User: The target is a helix-turn-helix domain protein from an unclassified Pelotomaculum: MPERAILKKHREKLGLTQQQVADIASINIRQYQRFESGERRISGTSFRIGAAIADILELDVHELVYNHTVEAYLKEKKEMERLKNQSEEE
The starting antibody Fv: VH: QVQLVQSGAEVKKPGASVKVSCKASGYTFTEYYMHWVRQAPGQGLEWMGEIRPKSGTTNYNEKFKSRVTMTRDTSTSTVYMELSSLRSEDTAVYYCAREDHDIYLDLWGQGTTVTVSS VL: DIQMTQSPSSLSASVGDRVTITCRASQGSNNNVAWYQQKPGKAPKLLIYSSSNLYTGVPSRFSGSGSGTDFTFTISSLQPEDIATYYCQQMSSKTATFGQGTKLEIK

Backbone model:
Amino acid sequence: MPERAILKKHREKLGLTQQQVADIASINIRQYQRFESGERRISGTSFRIGAAIADILELDVHELVYNHTVEAYLKEKKEMERLKNQSEEE
Amino acid sequence: QVQLVQSGAEVKKPGASVKVSCKASGYTFTEYYMHWVRQAPGQGLEWMGEIRPKSGTTNYNEKFKSRVTMTRDTSTSTVYMELSSLRSEDTAVYYCAREDHDIYLDLWGQGTTVTVSS
Amino acid sequence: DIQMTQSPSSLSASVGDRVTITCRASQGSNNNVAWYQQKPGKAPKLLIYSSSNLYTGVPSRFSGSGSGTDFTFTISSLQPEDIATYYCQQMSSKTATFGQGTKLEIK
Repeated sequence: MPERAILKKHREKLGLTQQQVADIASINIRQYQRFESGERRISGTSFRIGAAIADILELDVHELVYNHTVEAYLKEKKEMERLKNQSEEE
Repeated sequence: QVQLVQSGAEVKKPGASVKVSCKASGYTFTEYYMHWVRQAPGQGLEWMGEIRPKSGTTNYNEKFKSRVTMTRDTSTSTVYMELSSLRSEDTAVYYCAREDHDIYLDLWGQGTTVTVSS
Repeated sequence: DIQMTQSPSSLSASVGDRVTITCRASQGSNNNVAWYQQKPGKAPKLLIYSSSNLYTGVPSRFSGSGSGTDFTFTISSLQPEDIATYYCQQMSSKTATFGQGTKLEIK
């Protein structure tokens, strides 16, 4: 599920409008709407704003900020380790 | 240097169209919304609309929606505003302005004077 | 959508005076107003954003306050170079709206 859809799903589950989320997070509604449209990602904003939005929507910050980037790095690291072990046979 | 440079002054007759350009330099063109704002002589600022340079998606003030077209060319980092069916009350200075990461209009072009006279 | 009613439309003050300009939004939301200065023949210049934040490089004599529907812009000690027209602006989800402007003159 893309980040924009996760944000919308949790906001609607909590019965909050986009304006209410923006007001609680102390940001302009345009800033919030750009996250929910997918035009900007939470990882591209300040840590304060990203953390606030995650707290308001009851989301795990790590699911929003790290998972796709860290996963790619860990997959690459695991593959390099596999190749290294293969070359060390005998 | 970060700047917006607009095309030169235009003189038009009623019923014609005008197309004003706004070239961005010194920043990543597709990361910022661009707005068009006009100002008739002795009058206040009037918002005309905005364009998202990355997608080309526009959002117009209802007053102008039937006559305005905003476009962009990402290869030249340029935004265009075309206003058709010109009337004398369209005589104004037309500004492009960049929206700085959802804050407000922090960078403005020098303005383009459009004069509509018979 | 939202309309911004700015007052006064013009005002005259002496160097050193405290100057206050107000804007009222037809519908409220918090921390949602910018203030611009425009000198004759020049493009507008951003002074205050998000109702109270001073834009980089703007002198500290300029300030803004307010929330909801009522917003105030203040020059604490008027200087000769502050002769200009001042505009408030609010951005809603799909529109941007400017106040009518306040022309500030020195007595």
Where do they meet?

Reply: The heavy loops face target Arg30, Arg34, Glu39 and Arg40, while light CDR3 touches Ile29 and Arg30. These structures and all outcomes come from computation, and real binding may differ. Numbering is sequential along each chain. Binder residues are marked heavy or light; the rest are the target's.

User: What happens with heavy R52Q, heavy E99W and light A96P?

Reply: The modelled interaction gets weaker, with no reliable pose. Heavy Arg52 pairs with Glu39, and heavy Glu99 with Arg30 and Arg34. Neutral replacements cannot keep those salt bridges, a likely cost. Light Ala96 has no steady contact to lose.

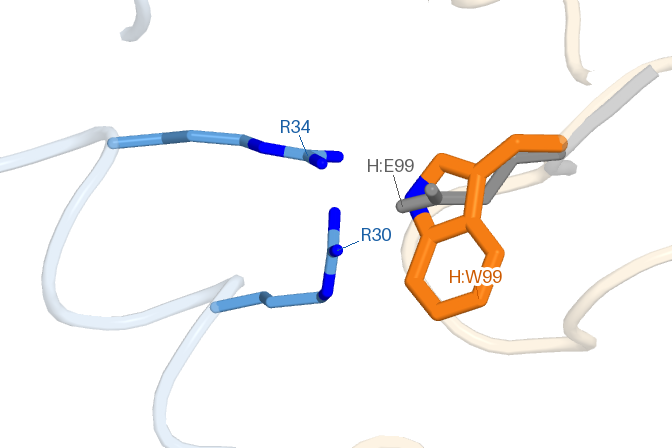
Heavy E99W overlaid on the earlier pose by target Arg30 and Arg34, with the old side chain gray, the new orange and target residues blue. In every panel, a dashed line is a polar contact in that particular model; the description keeps to bonds found in a majority of the models.

User: And heavy E31T?

Reply: It weakens the modelled interaction. Heavy Glu31 hydrogen-bonds to Arg40 through backbone, which threonine also has, so that contact doesn't explain the uncertain docking.

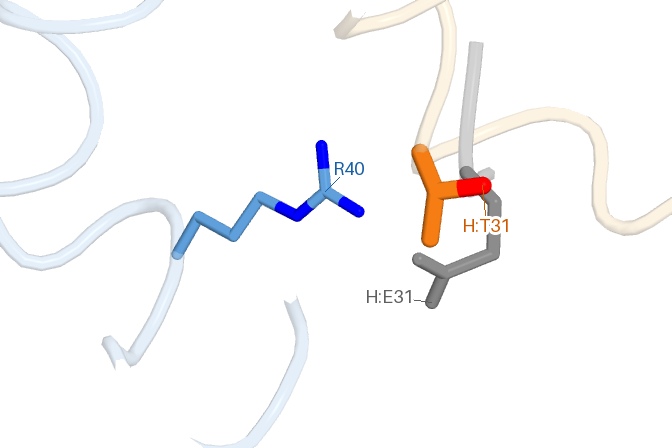
Heavy E31T beside target Arg40.

User: What about heavy H101P?

Reply: Modelled strength is about unchanged. Proline still rests against Arg40, trading histidine's hydrogen bond there for a backbone bond to Gln31. Heavy Asp102 gains bonds to Arg40 and Thr45, but the starting design remains the incumbent.

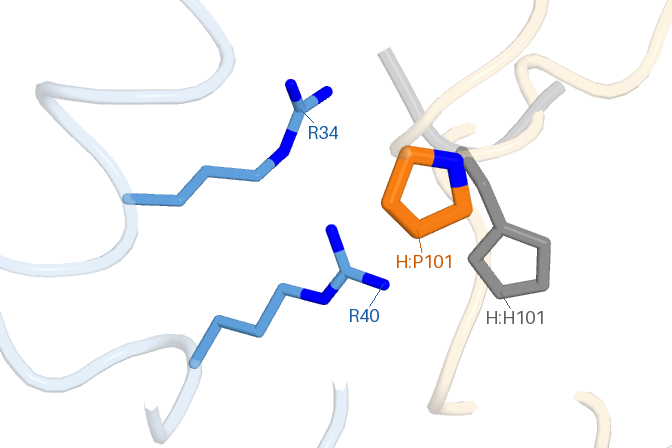
Heavy H101P near target Arg34 and Arg40.

User: Heavy Y33F?

Reply: The modelled interaction weakens. Heavy Tyr33 lies against Arg34 and hydrogen-bonds to it and Glu39. Phenylalanine lacks only the hydroxyl yet yields no dependable pose, suggesting that polar tip matters.

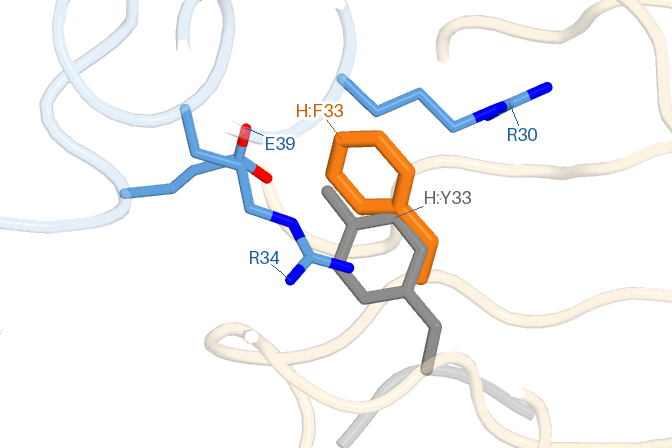
Heavy Y33F with target Arg30, Arg34 and Glu39.

User: How do heavy R52Y, heavy H101S and light S93V fare?

Reply: They give a weaker modelled interaction and an unsettled placement. The original residues contact Glu39, Arg40 and Ile29, respectively. Losing the Glu39 salt bridge may contribute, but no replacement is isolated.

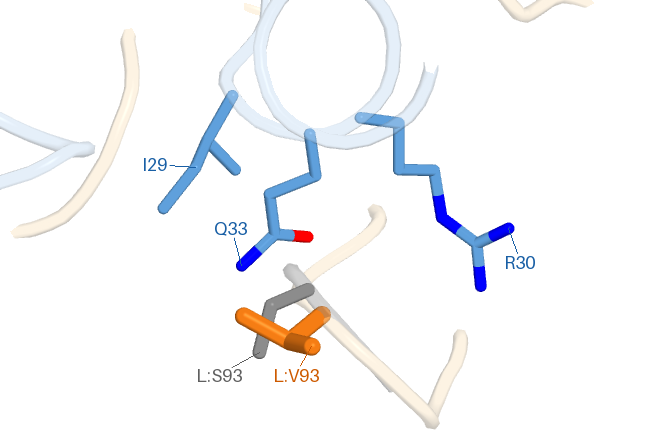
Light S93V on the earlier pose, near target Ile29, Arg30 and Gln33.

User: Next, heavy Y33R with light S29N and M91W?

Reply: The modelled interaction gets stronger, making this the incumbent. Heavy Arg33 forms a salt bridge with Glu39, though close to the like charges of Arg30 and Arg34. Light Trp91 keeps methionine's packing against Arg30 and adds a backbone hydrogen bond to Asn28, which light Asn29 only grazes. Light Asn32 gains a bond to Gln31, while light Ser92 loses one to Arg30. Credit cannot be divided here.

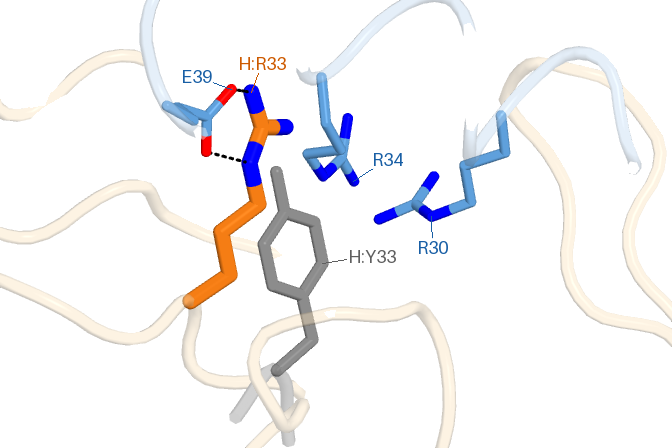
Heavy Y33R among target Arg30, Arg34 and Glu39.

User: From there, heavy D102E and I103L with light S93P?

Reply: The modelled interaction becomes much weaker, without a trustworthy pose. Heavy Asp102 has only faint contacts, but heavy Ile103 nestles against Asn28, Arg30 and Gln31, and light Ser93 meets Ile29 and Arg30. Altered branching or proline's constrained backbone might spoil that fit.

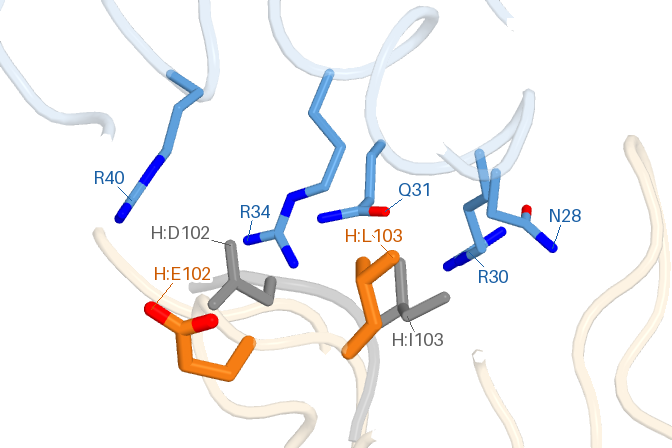
Heavy I103L and D102E by target Asn28, Arg30, Gln31, Arg34 and Arg40.

User: Heavy E99H alone?

Reply: This step sharply weakens the modelled interaction and leaves the docking unclear. Largely neutral histidine cannot replace glutamate's salt bridges to Arg30 and Arg34, so negative charge appears important here.

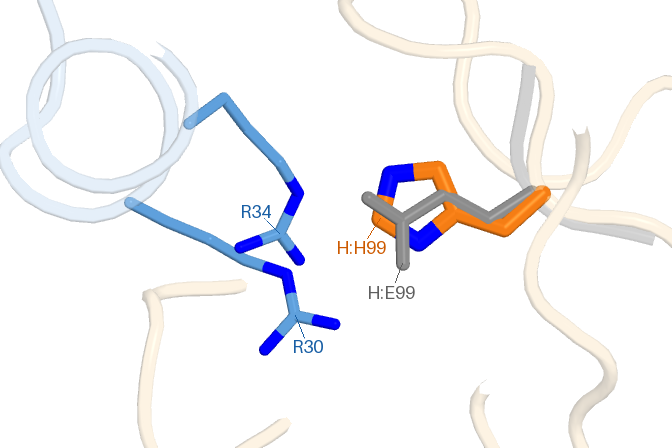
Heavy E99H on the earlier pose, facing target Arg30 and Arg34.

User: What of heavy D102W with light W91D and S93W?

Reply: A far weaker modelled interaction results, with no convincing arrangement. Aspartate could complement Arg30, but it removes the light Trp91 ring lying against it. The new tryptophans may also crowd spots held by small residues.

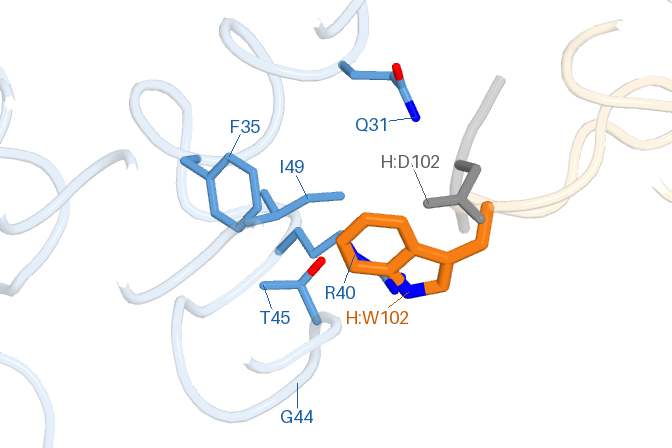
Heavy D102W on the earlier pose, near target Gln31, Arg40, Thr45 and Ile49.

User: Heavy R52N, light N32L and light S92Q?

Reply: Modelled strength falls steeply, and the pose is uncertain. The heavy replacement forfeits the Glu39 salt bridge, and leucine cannot make light Asn32's side-chain hydrogen bonds near Gln31. Either could matter; light Ser92 merely brushes the target.

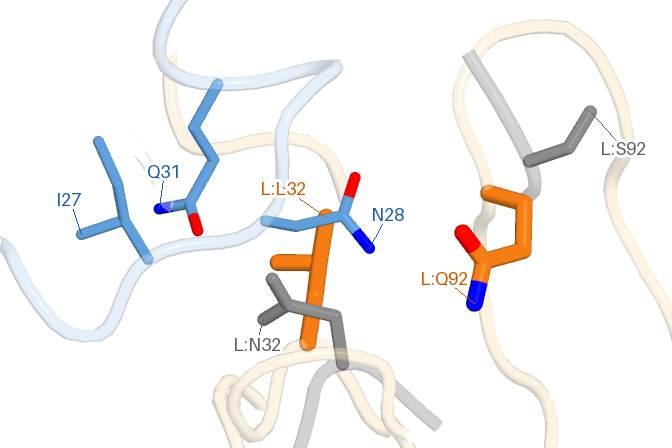
Light N32L and S92Q near target Ile27, Asn28 and Gln31.

User: And light N32Q?

Reply: The modelled interaction holds about level. Glutamine preserves the packing against Asn28 and the hydrogen bond to Gln31, so a longer amide seems tolerated. The incumbent keeps asparagine.

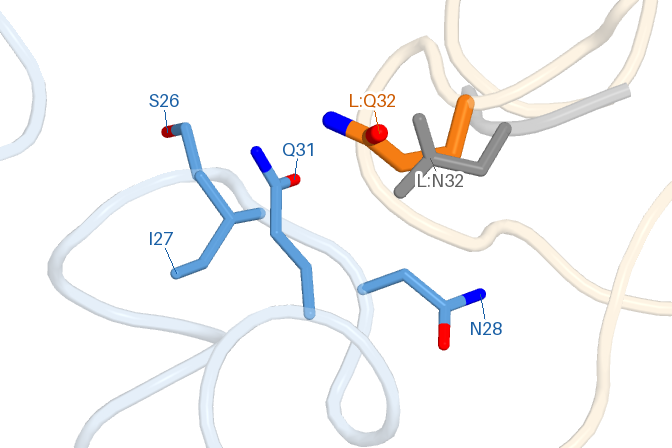
Light N32Q beside target Ser26, Ile27, Asn28 and Gln31.

User: Heavy E99Y with light N32L and W91Q?

Reply: Together they leave the modelled interaction much weaker and the Fv without a clear placement. They remove the acid facing Arg30 and Arg34, the amide near Gln31 and the ring against Arg30. Given heavy E99H, the lost acid might suffice.

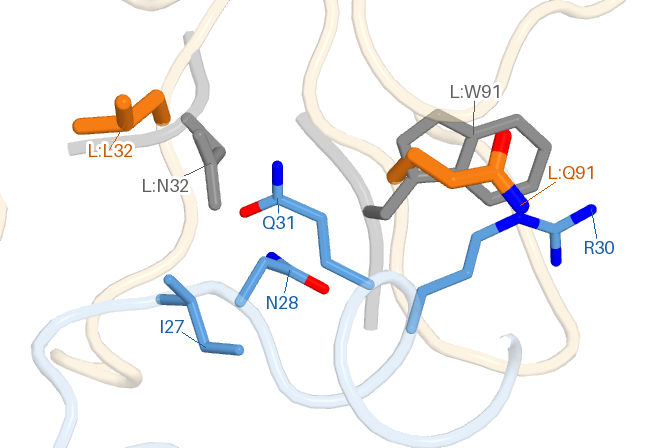
Light N32L and W91Q on the earlier pose, by target Asn28, Arg30 and Gln31.

User: How about heavy R52H, H101D and I103V?

Reply: The modelled interaction gets weaker, and no firm pose emerges. The originals supply the Glu39 salt bridge, a backbone bond to Arg40 and packing around Arg30. Any benefit from an acid near Arg40 may be outweighed by lost charge pairing or valine's smaller surface.

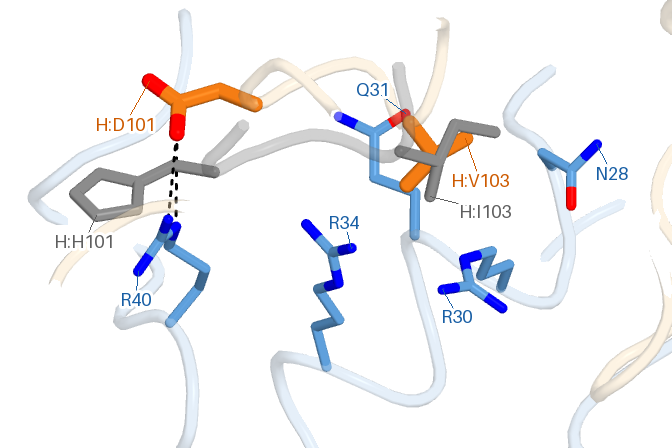
Heavy I103V and H101D near target Asn28, Arg30, Gln31 and Arg40.

User: Heavy R33K and D102G with light S93P?

Reply: There is a large drop in modelled strength, with the docking unresolved. Lysine keeps the charge that suits Glu39 but lacks arginine's flat end for packing against Arg34. Glycine and proline may also disturb both CDR3 loops, so the cause stays open.

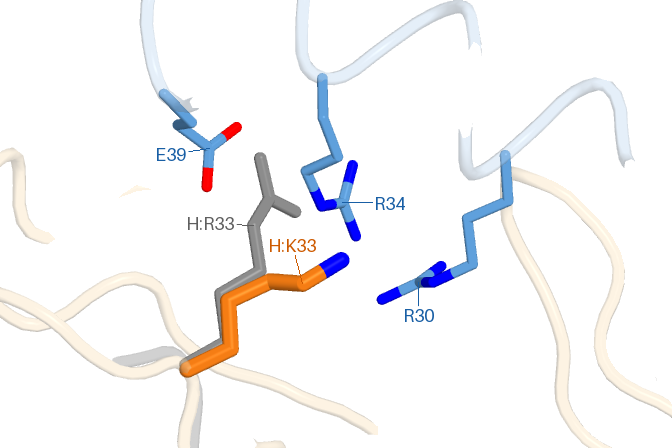
Heavy R33K on the earlier pose, with target Arg30, Arg34 and Glu39.

User: What follows from heavy H101P and Y104D with light N53Y?

Reply: The modelled interaction gets much stronger, and this becomes the incumbent. The pose shifts. Light Tyr53, where asparagine had no steady contact, lies against Ser26 and Arg48 and hydrogen-bonds to the latter. Heavy Pro101 packs against Arg40, keeping the backbone bond there and adding one to Gln31. Heavy Asp102 now bonds to Thr45 and the Ser46 backbone, while heavy Ile103 loses its packing. Heavy Asp104, replacing a tyrosine without steady contacts, only skims Asn28. Proline alone made little difference earlier, so the gain may depend on its companions.

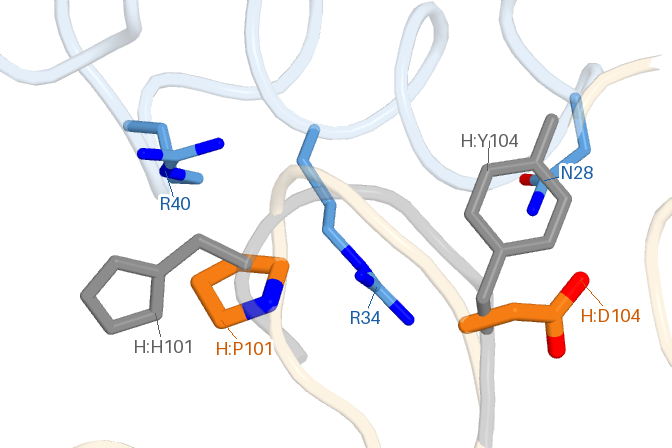
Heavy H101P and Y104D near target Asn28, Arg34 and Arg40, with the old binder laid onto the new pose.

User: And heavy R33Y?

Reply: Restoring tyrosine strengthens the modelled interaction, giving a new incumbent. It keeps the packing against Arg34 and swaps the Glu39 salt bridge for a hydrogen bond. Removing a positive charge beside Arg30 and Arg34 plausibly helps, although heavy Arg52 now sits near both. This hints that the earlier gain with heavy Y33R came from the accompanying light replacements.

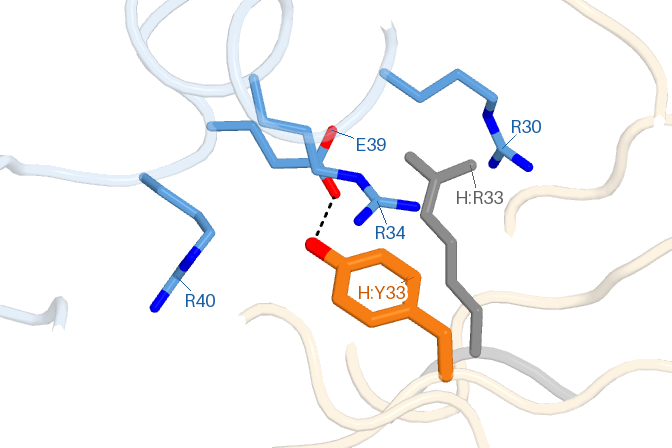
Heavy R33Y with target Arg30, Arg34, Glu39 and Arg40.

User: Heavy R52E and I103T with light S92A?

Reply: The modelled interaction turns far weaker, with no credible pose. Glutamate might suit the nearby arginines, but it replaces heavy Arg52's salt bridge to Glu39 with probable repulsion. The other two positions make only glancing contacts, which points toward the charge reversal without proving it.

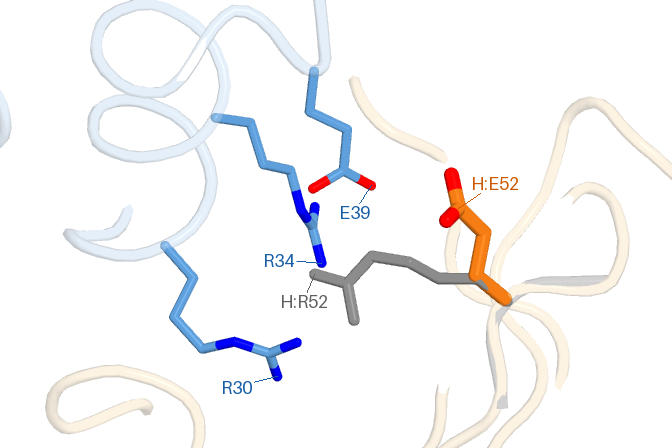
Heavy R52E on the earlier pose, near target Arg30, Arg34 and Glu39.

User: Which design comes out best?

Reply: The incumbent after heavy R33Y, with a confident predicted interface and a far stronger modelled interaction than the start. It carries heavy H101P and Y104D, plus light S29N, N53Y and M91W.

Its sequence: VH: QVQLVQSGAEVKKPGASVKVSCKASGYTFTEYYMHWVRQAPGQGLEWMGEIRPKSGTTNYNEKFKSRVTMTRDTSTSTVYMELSSLRSEDTAVYYCAREDPDIDLDLWGQGTTVTVSS VL: DIQMTQSPSSLSASVGDRVTITCRASQGNNNNVAWYQQKPGKAPKLLIYSSSYLYTGVPSRFSGSGSGTDFTFTISSLQPEDIATYYCQQWSSKTATFGQGTKLEIK

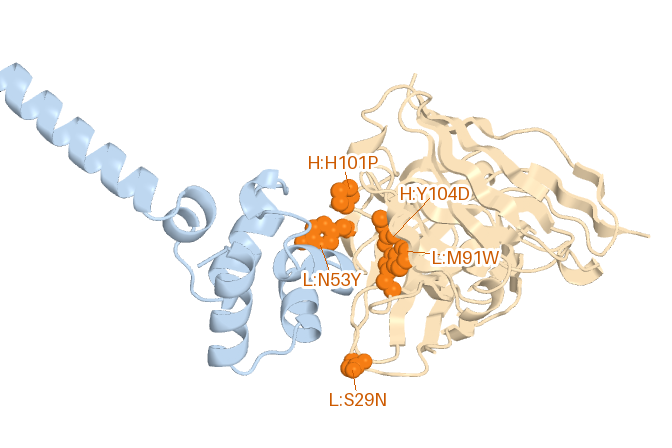
The final complex, target pale blue and binder pale orange, with side chains changed from the start as orange spheres.

User: So what does this target want?

Reply: The predictions favor acids facing its arginines: heavy Glu50 at Arg30, heavy Glu99 at Arg34 and heavy Asp102 at Arg40. Target Glu39 is best met by heavy Arg52 and the hydroxyl of heavy Tyr33, though heavy Arg52 was only ever replaced alongside other residues.

Around these, the favored design lays rings against arginines: heavy Tyr33 on Arg34, heavy Pro101 on Arg40, light Trp91 on Arg30 and light Tyr53 on Arg48. Small polar side chains at light 30 to 32, 50 and 93 meet the stretch from Gln19 to Gln33.

The predictions argue against removing the acid at heavy 99, putting phenylalanine at heavy 33, or adding positive charge there beside Arg30 and Arg34. Less certainly, they disfavor giving up heavy Arg52 or light Trp91, leucine at light 32 and proline at light 93.